# Fitting a nanobody to a DUF4258 protein

A loop tyrosine stands out on this target, a DUF4258 domain-containing protein from Fibrobacteraceae. Its ring offers a surface for packing, and its backbone offers hydrogen bonds.

The target sequence, possibly one domain of the protein: MNIRISDHAKQHMASCSITEQEVRDLFDEKIPVVKAYQSKEYEDCIEILAEISGKYCKIVYSYITNTVTTAFKLRKNQWLKLTK

The starting nanobody: EVQLVESGGGLVQPGGSLRLSCAASGVTFSSLVMGWFRQAPGKGREFVATHFSLGSVSRTNYADSVKGRFTISRDNAGNSVYLQMNSLRAEDTAVYYCLFRFRTGGGGYYNSSYWGQGTQVTVSS

A model of the two together, with the target as the first chain:
């Protein structure tokens, strides 16, 4: 899979136990996307919500640079508000 | 290699309409993102409209400045994307670019950002 993952995203993923392969599996449609939307916070980005190995995750993807710019685990309350 | 050709620009009076087209050639697999962006003189490129698709999720998004006036669409084969622009205003004057971002799984093509040469839209009395 040829998406890029930034060093910033790798640091956050490591602290949240989200692997690079899991993120690549998301873009390969091996992990279901729950919700996706144009980011209001990050310019030229789509925010993707998925449950990955029991973790509620937000993946921020820049379609200009083809890069996951950040990714992190959400608390259950945050997840429920975003996926309502 | 994928090539993008934008067309449909021109000179139009305020309140008028234009339909932009962007044809992608050399593509045999689905797009992750299809979009329109614009660049006005002396300004950076700005988002106009996108269509995102991954798995069962798809979303069409518009910049606030164009909501209700512009509509992004695509043909049934998915090789062309269109921007219907209604109720045009002077501030819509810009070079309009299309962008395709293709899926990389199994299909063989890589994550190229493709920008065409653009098509000029000028809204003037």
């Amino acid at each position: 899979m040829n998406i890029r993952i930034s060093d910033h995203a790798k640091q956050h993923m490591a602290s949240c136990s989200i692997t690079e392969q899991e993120v690549r599996d998301l873009f390969d449609e091996k992990i279901p996307v729950v919700k996706a939307y144009q980011s209001k916070e990050y310019e030229d980005c789509i925010e993707i919500l998925a449950e990955i190995s029991g973790k509620y995750c937000k993946i921020v993807y820049s379609y200009i640079t083809n890069t996951v710019t950040t990714a992190f685990k959400l608390r259950k309350n945050q997840w429920l508000k975003l996926t309502k | 290699e994928v090539q993008l050709v934008e067309s449909g620009g021109g000179l139009v009076q305020p309140g008028g309409s234009l339909r932009l087209s962007c044809a992608a050639s050399g593509v045999t697999f689905s797009s992750l993102v299809m979009g329109w962006f614009r660049q006005a003189p002396g300004k950076g490129r700005e988002f106009v409209a996108t269509h995102f698709s991954l798995g069962s999720v798809s979303r069409t998004n518009y910049a606030d400045s164009v909501k209700g006036r512009f509509t992004i669409s695509r043909d049934n084969a998915g090789n062309s994307v269109y921007l219907q622009m209604n109720s045009l205003r002077a501030e819509d004057t810009a070079v309009y670019y299309c962008l395709f971002r293709f899926r990389t799984g199994g299909g063989g093509y890589y994550n190229s950002s493709y920008w065409g040469q653009g098509t000029q839209v000028t809204v003037s009395s």

Nothing here comes from the bench: the structures are predicted, and each outcome reflects how a model rates the interface. Numbering runs sequentially along each chain, without an antibody scheme. Each variant is compared with the parent sequence, the best design so far.

## The CDR3 and CDR2 loops

What does Y to S at position 110, in CDR3, do? The ranking holds about level, and the parent stays. Serine gives up tyrosine's packing against target N2, while binder S113 gains a hydrogen bond to the backbone of target Y63, which may compensate.

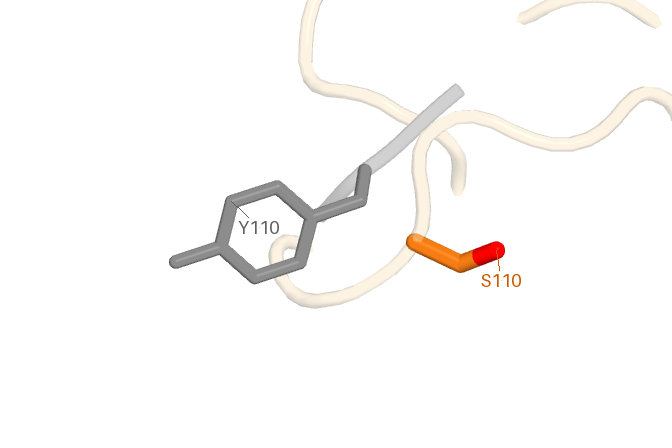
Y to S at position 110, with the old binder laid onto the new pose, the old side chain gray and the new orange; target residues, blue in close-ups, are too distant to appear. Each close-up shows one of several predicted models, with close polar atoms joined by dashes; the description keeps to bonds found in a majority of the models.

How does F to W at position 52, in CDR2, fare? The variant ranks lower. Phenylalanine lies against target A36, I46 and I48, whereas tryptophan trades I48 for Y37, and binder L54 loses touch with target E29. The larger ring probably fits this hydrophobic patch less neatly.

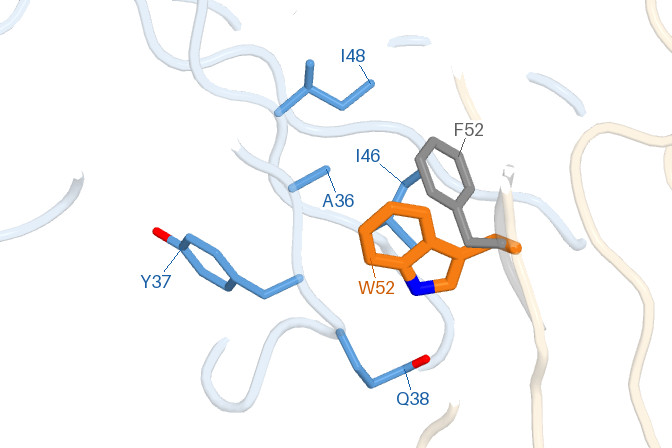
F to W at position 52, with target A36, Y37, I46 and I48.

What follows from T to E at position 104, in CDR3? Little changes, and the substitution is left behind. Neither side chain touches the target consistently, so the new charge has no evident partner.

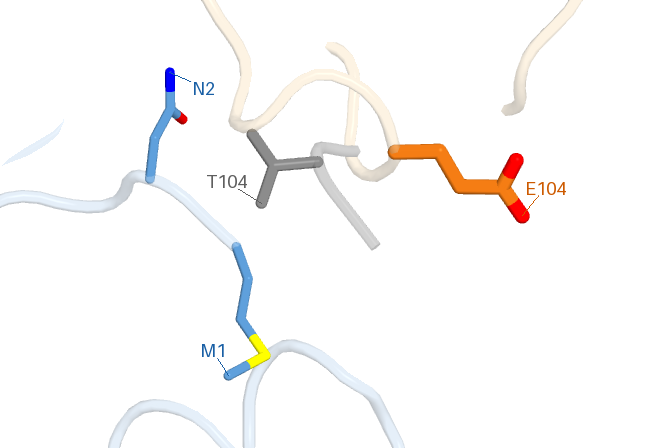
T to E at position 104, with target M1 and N2.

And R to M at position 101, in the same loop? It ranks alongside the parent, which stays. Arginine's hydrogen bonds to the backbone of target Y63 and I64 disappear, but methionine rests against Y63 and keeps the contact with N66. Packing may offset the lost bonds.

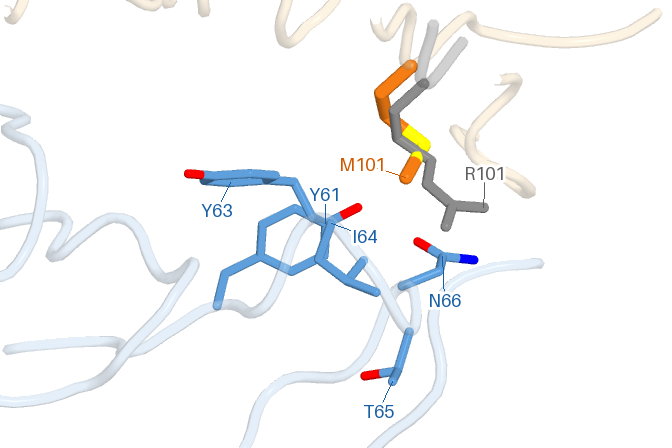
R to M at position 101, with target Y63, I64 and N66.

What happens with L to R at position 54, in CDR2? The modelled interface deteriorates sharply. Leucine nestles against target F27, E29 and V33, but with arginine the binder cannot be placed reliably. A long, charged side chain may be unwelcome on this largely nonpolar patch, despite the nearby glutamate.

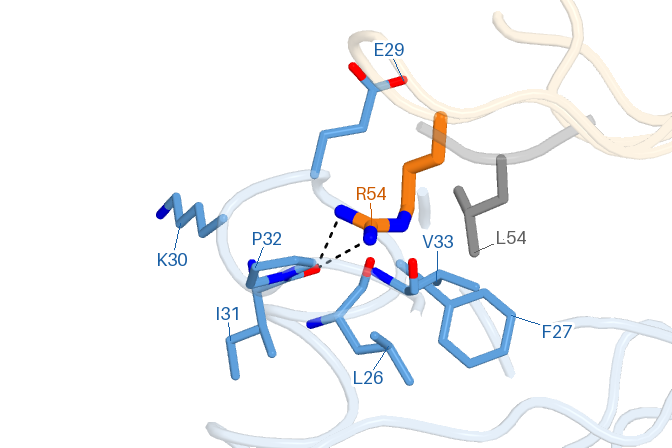
L to R at position 54, with target F27, E29 and V33.

## CDR1 and the far end of CDR2

Does F to S at position 29, in CDR1, matter? The variant ranks higher and becomes the parent sequence. Neither residue has a lasting target contact. Elsewhere, binder R101 settles against target Y63, and binder G55 loses its backbone hydrogen bond to target E29. These shifts do not clearly explain the gain.

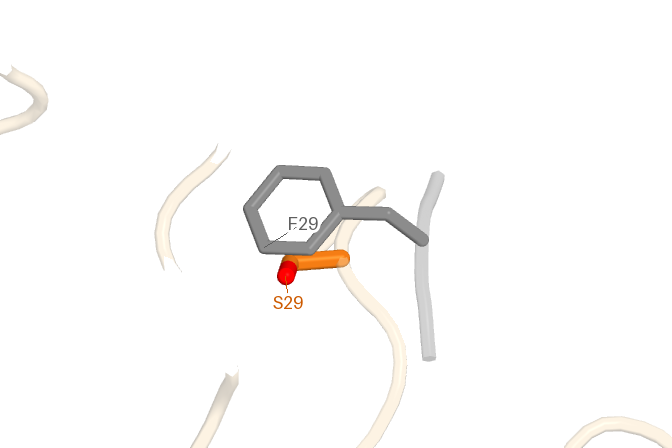
F to S at position 29, with no target residue near enough to draw.

What about R to I at position 59, in CDR2? The modelled interface improves, and isoleucine is carried forward. Arginine only grazes target A36, while isoleucine packs against A36, Y37 and I46. A compact hydrocarbon plausibly suits this strand surface better than a flexible, charged chain. Binder F37 and T50 also gain packing on target I64 and Y63, respectively, though binder F47 leaves target Q38.

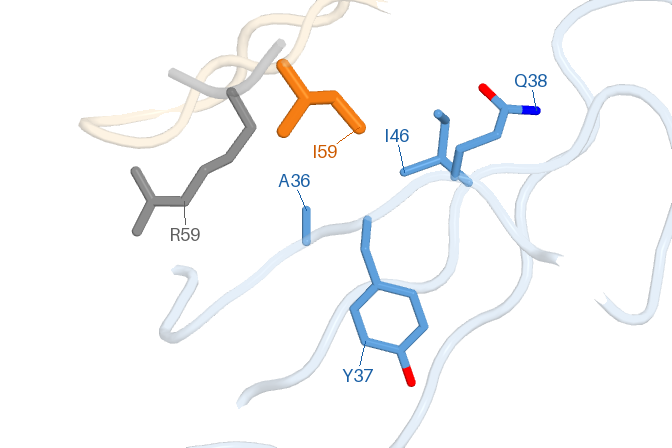
R to I at position 59, with target A36, Y37 and I46.

## CDR3 and the target's tyrosine loop

Where does L to E at position 99, at the base of CDR3, land? It ranks about the same, so leucine stays. Glutamate abandons leucine's packing on target Y63, and binder V33 and F37 lose that ring too. New contacts may balance this, including binder F52 against target Y61 and a hydrogen bond from binder N61 to target Y63.

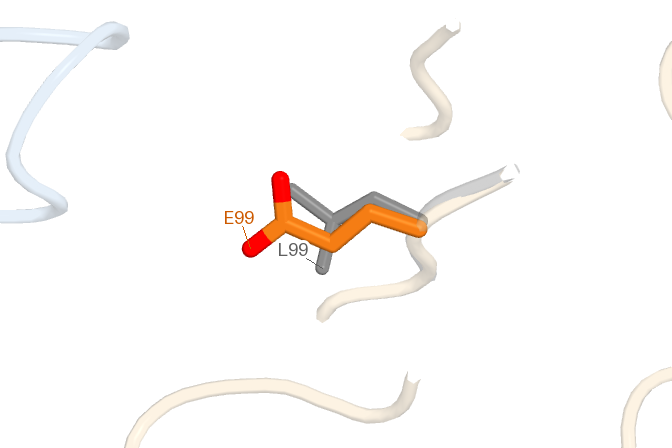
L to E at position 99, with the old binder overlaid on the new pose and no target residue in range.

How does R to T at position 101 compare? This variant ranks higher and takes over as parent. Threonine gives up the bonds to the backbone of target Y63 and I64, keeps packing on Y63 and N66, and hydrogen-bonds to Y61. Binder T104 now meets target D28, and binder Y110 and N111 form backbone hydrogen bonds with target N2 and R4. Since methionine earlier brings no gain, a short side chain with a hydroxyl may be what helps CDR3 settle.

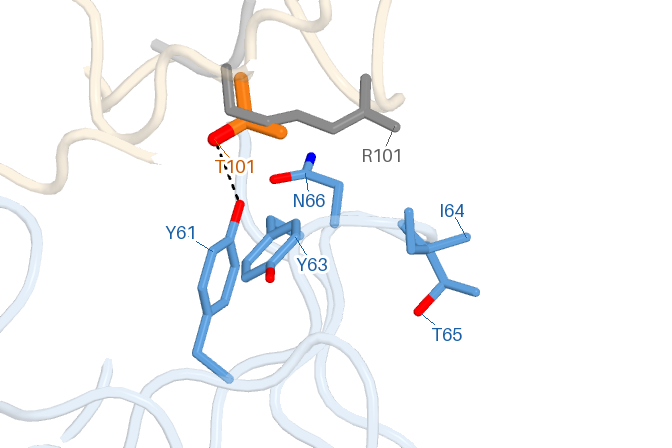
R to T at position 101, with target Y61, Y63 and N66.

What comes of S to L at position 113, late in CDR3? The modelled interface deteriorates. Serine hydrogen-bonds to the backbone of target Y63, I64 and N66, whereas leucine only leans on I64, T65 and N66. Extra hydrocarbon seems a poor exchange for a hydroxyl beside exposed backbone.

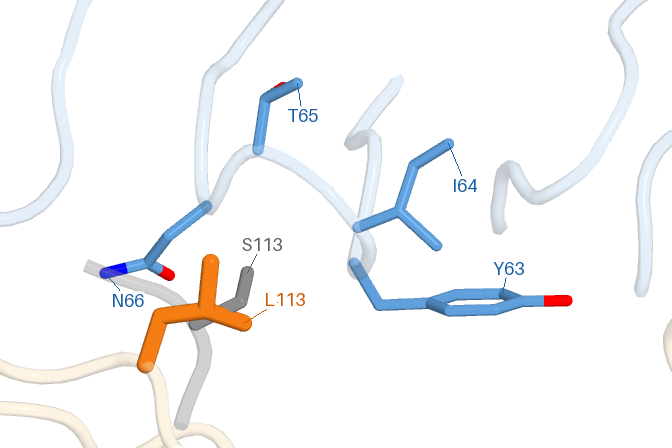
S to L at position 113, with target Y63, I64, T65 and N66.

Does L to I at position 99 make a difference? It ranks lower. Isoleucine keeps the contact with target Y63 and adds I64, but binder R103 loses its backbone bond to target N2, and binder T104 no longer packs on target D28. Branching closer to the backbone may disturb the rest of CDR3.

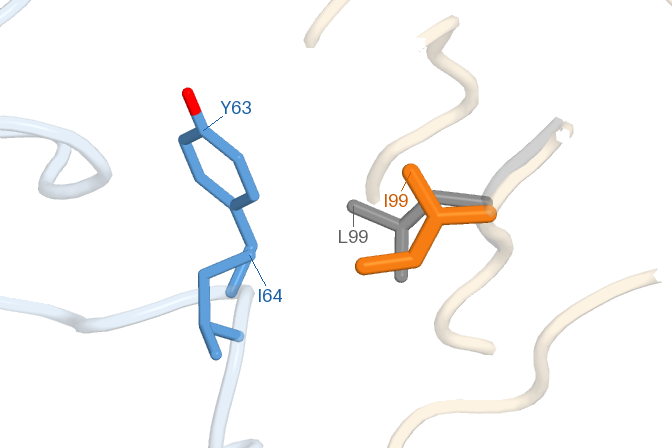
L to I at position 99, with target Y63 and I64.

## Across CDR3 and CDR1

What does Y to S at position 110 do in the current parent? Again the ranking barely moves, and tyrosine stays. Its packing and backbone bond with target N2 dwindle to a glancing touch with serine, suggesting that the ring is dispensable.

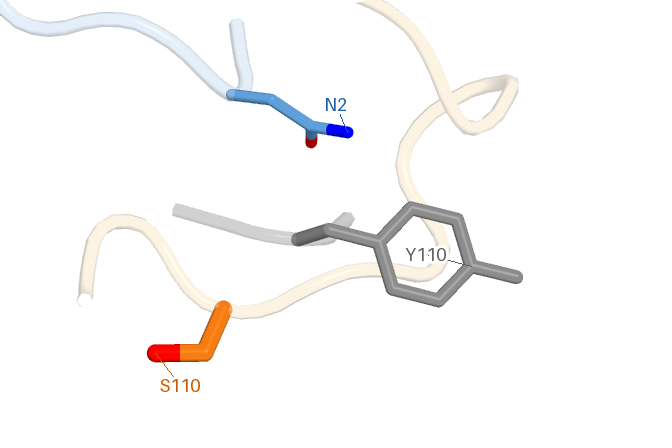
Y to S at position 110, with target N2.

How about V to L at position 33, in CDR1? The result is roughly a tie, leaving the parent in place. Leucine retains valine's contact with target Y63 and reaches I46, but CDR3 contacts with target D28 and R4 fall away, perhaps cancelling the benefit.

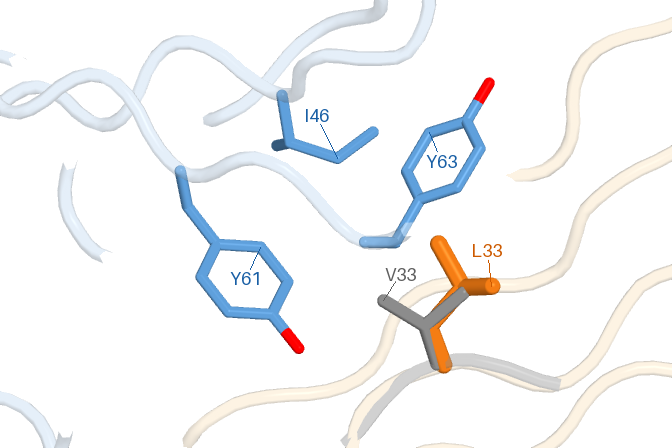
V to L at position 33, with target I46, Y61 and Y63.

What is the effect of R to Q at position 103, in CDR3? The variant ranks far lower. Arginine makes a salt bridge with target E29 and a backbone hydrogen bond with N2, while neutral glutamine merely brushes N2. Binder F37, I59 and T101 also lose contacts, so the charge pair may steady the wider interface.

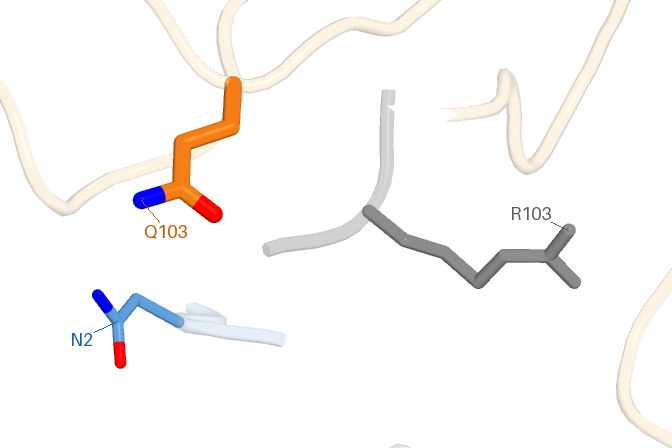
R to Q at position 103, with target N2 and the old binder overlaid on the new pose.

Where does L to Y at position 99 lead? The modelled interface deteriorates greatly. Packing on target Y63 gives way to a hydrogen bond with its backbone, and CDR3 loses its backbone bonds to target N2 and R4. The bulky ring probably displaces the loop.

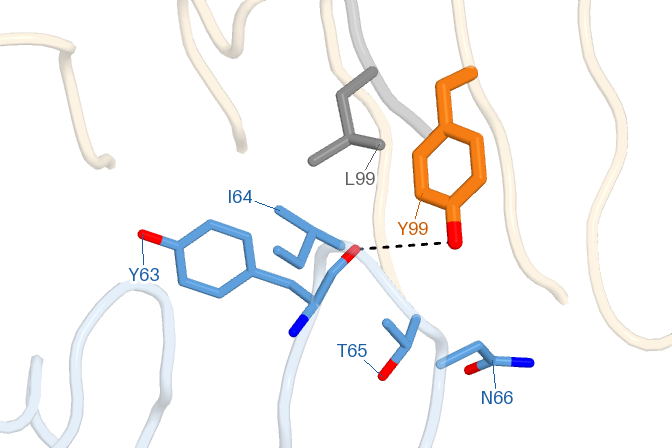
L to Y at position 99, with target Y63, I64, T65 and N66.

And L to D at position 99? It ranks far below the parent. Aspartate finds no stable partner, the pose shifts, binder F37 leaves target Y63, and binder F52 leaves target A36 and I48. Charge alone is an incomplete explanation, since glutamate is tolerated in an earlier parent. Aspartate's shorter reach may make its charge harder to accommodate.

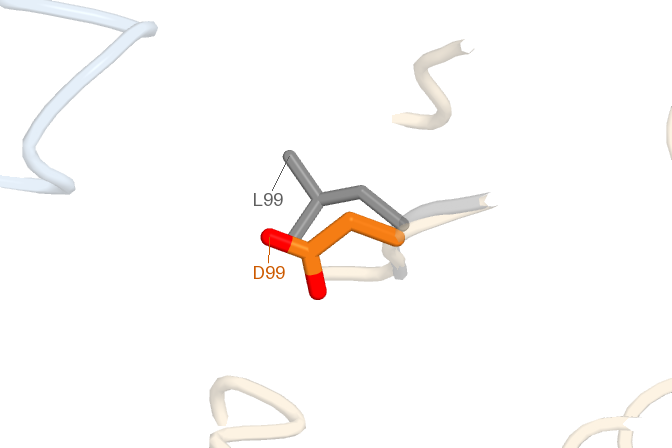
L to D at position 99, with the old binder overlaid on the new pose and no target residue close enough to show.

How does L to Y at position 32, in CDR1, turn out? The variant ranks lower. Leucine touches both target F27 and Y61; tyrosine stays on F27 and bonds to its backbone but loses Y61. CDR3 contacts with target N2 and D28 also slip, suggesting crowding.

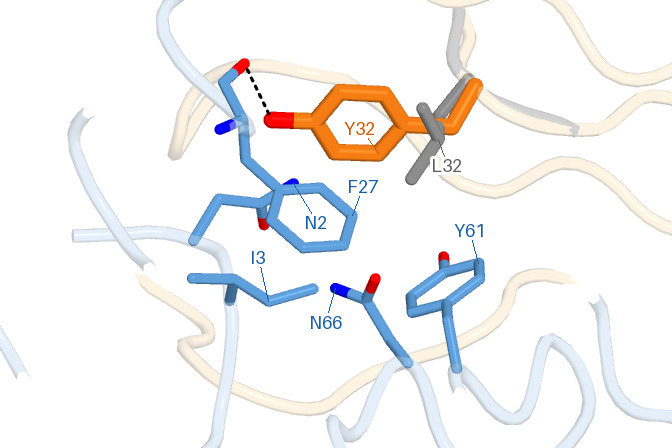
L to Y at position 32, with target N2, F27 and Y61.

## The whole interface

The best design combines F to S at position 29, R to I at position 59 and R to T at position 101. It ranks far higher than the start, and its interface is predicted with confidence.

Its sequence: EVQLVESGGGLVQPGGSLRLSCAASGVTSSSLVMGWFRQAPGKGREFVATHFSLGSVSITNYADSVKGRFTISRDNAGNSVYLQMNSLRAEDTAVYYCLFTFRTGGGGYYNSSYWGQGTQVTVSS

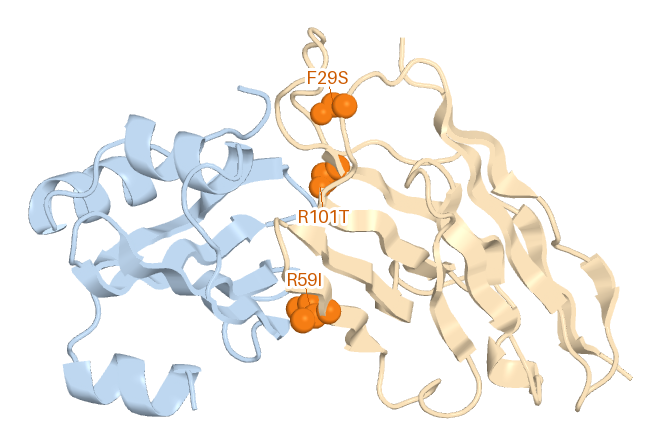
The final complex, with the target pale blue, the binder pale orange and the substituted side chains as orange spheres.

The predictions favor moderately sized hydrophobic residues over the target's nonpolar surface: binder F52 and I59 on target A36 and I46, and binder L32 and L54 around target F27. Along the target's Y63 loop, they favor leucine at binder position 99 and small hydroxyl side chains at 101 and 113. Binder R103 supplies the positive charge opposite target E29. Serine is preferred to phenylalanine at binder position 29 for unclear reasons, while positions 33, 104 and 110 tolerate the substitutions tried.

On the binder, the same predictions argue against added bulk at 32 and 52, arginine at 54, glutamine at 103, leucine at 113, and isoleucine, tyrosine or aspartate at 99. They also favor checking the whole interface after each substitution, because a new local contact can come at the cost of CDR3's hold elsewhere.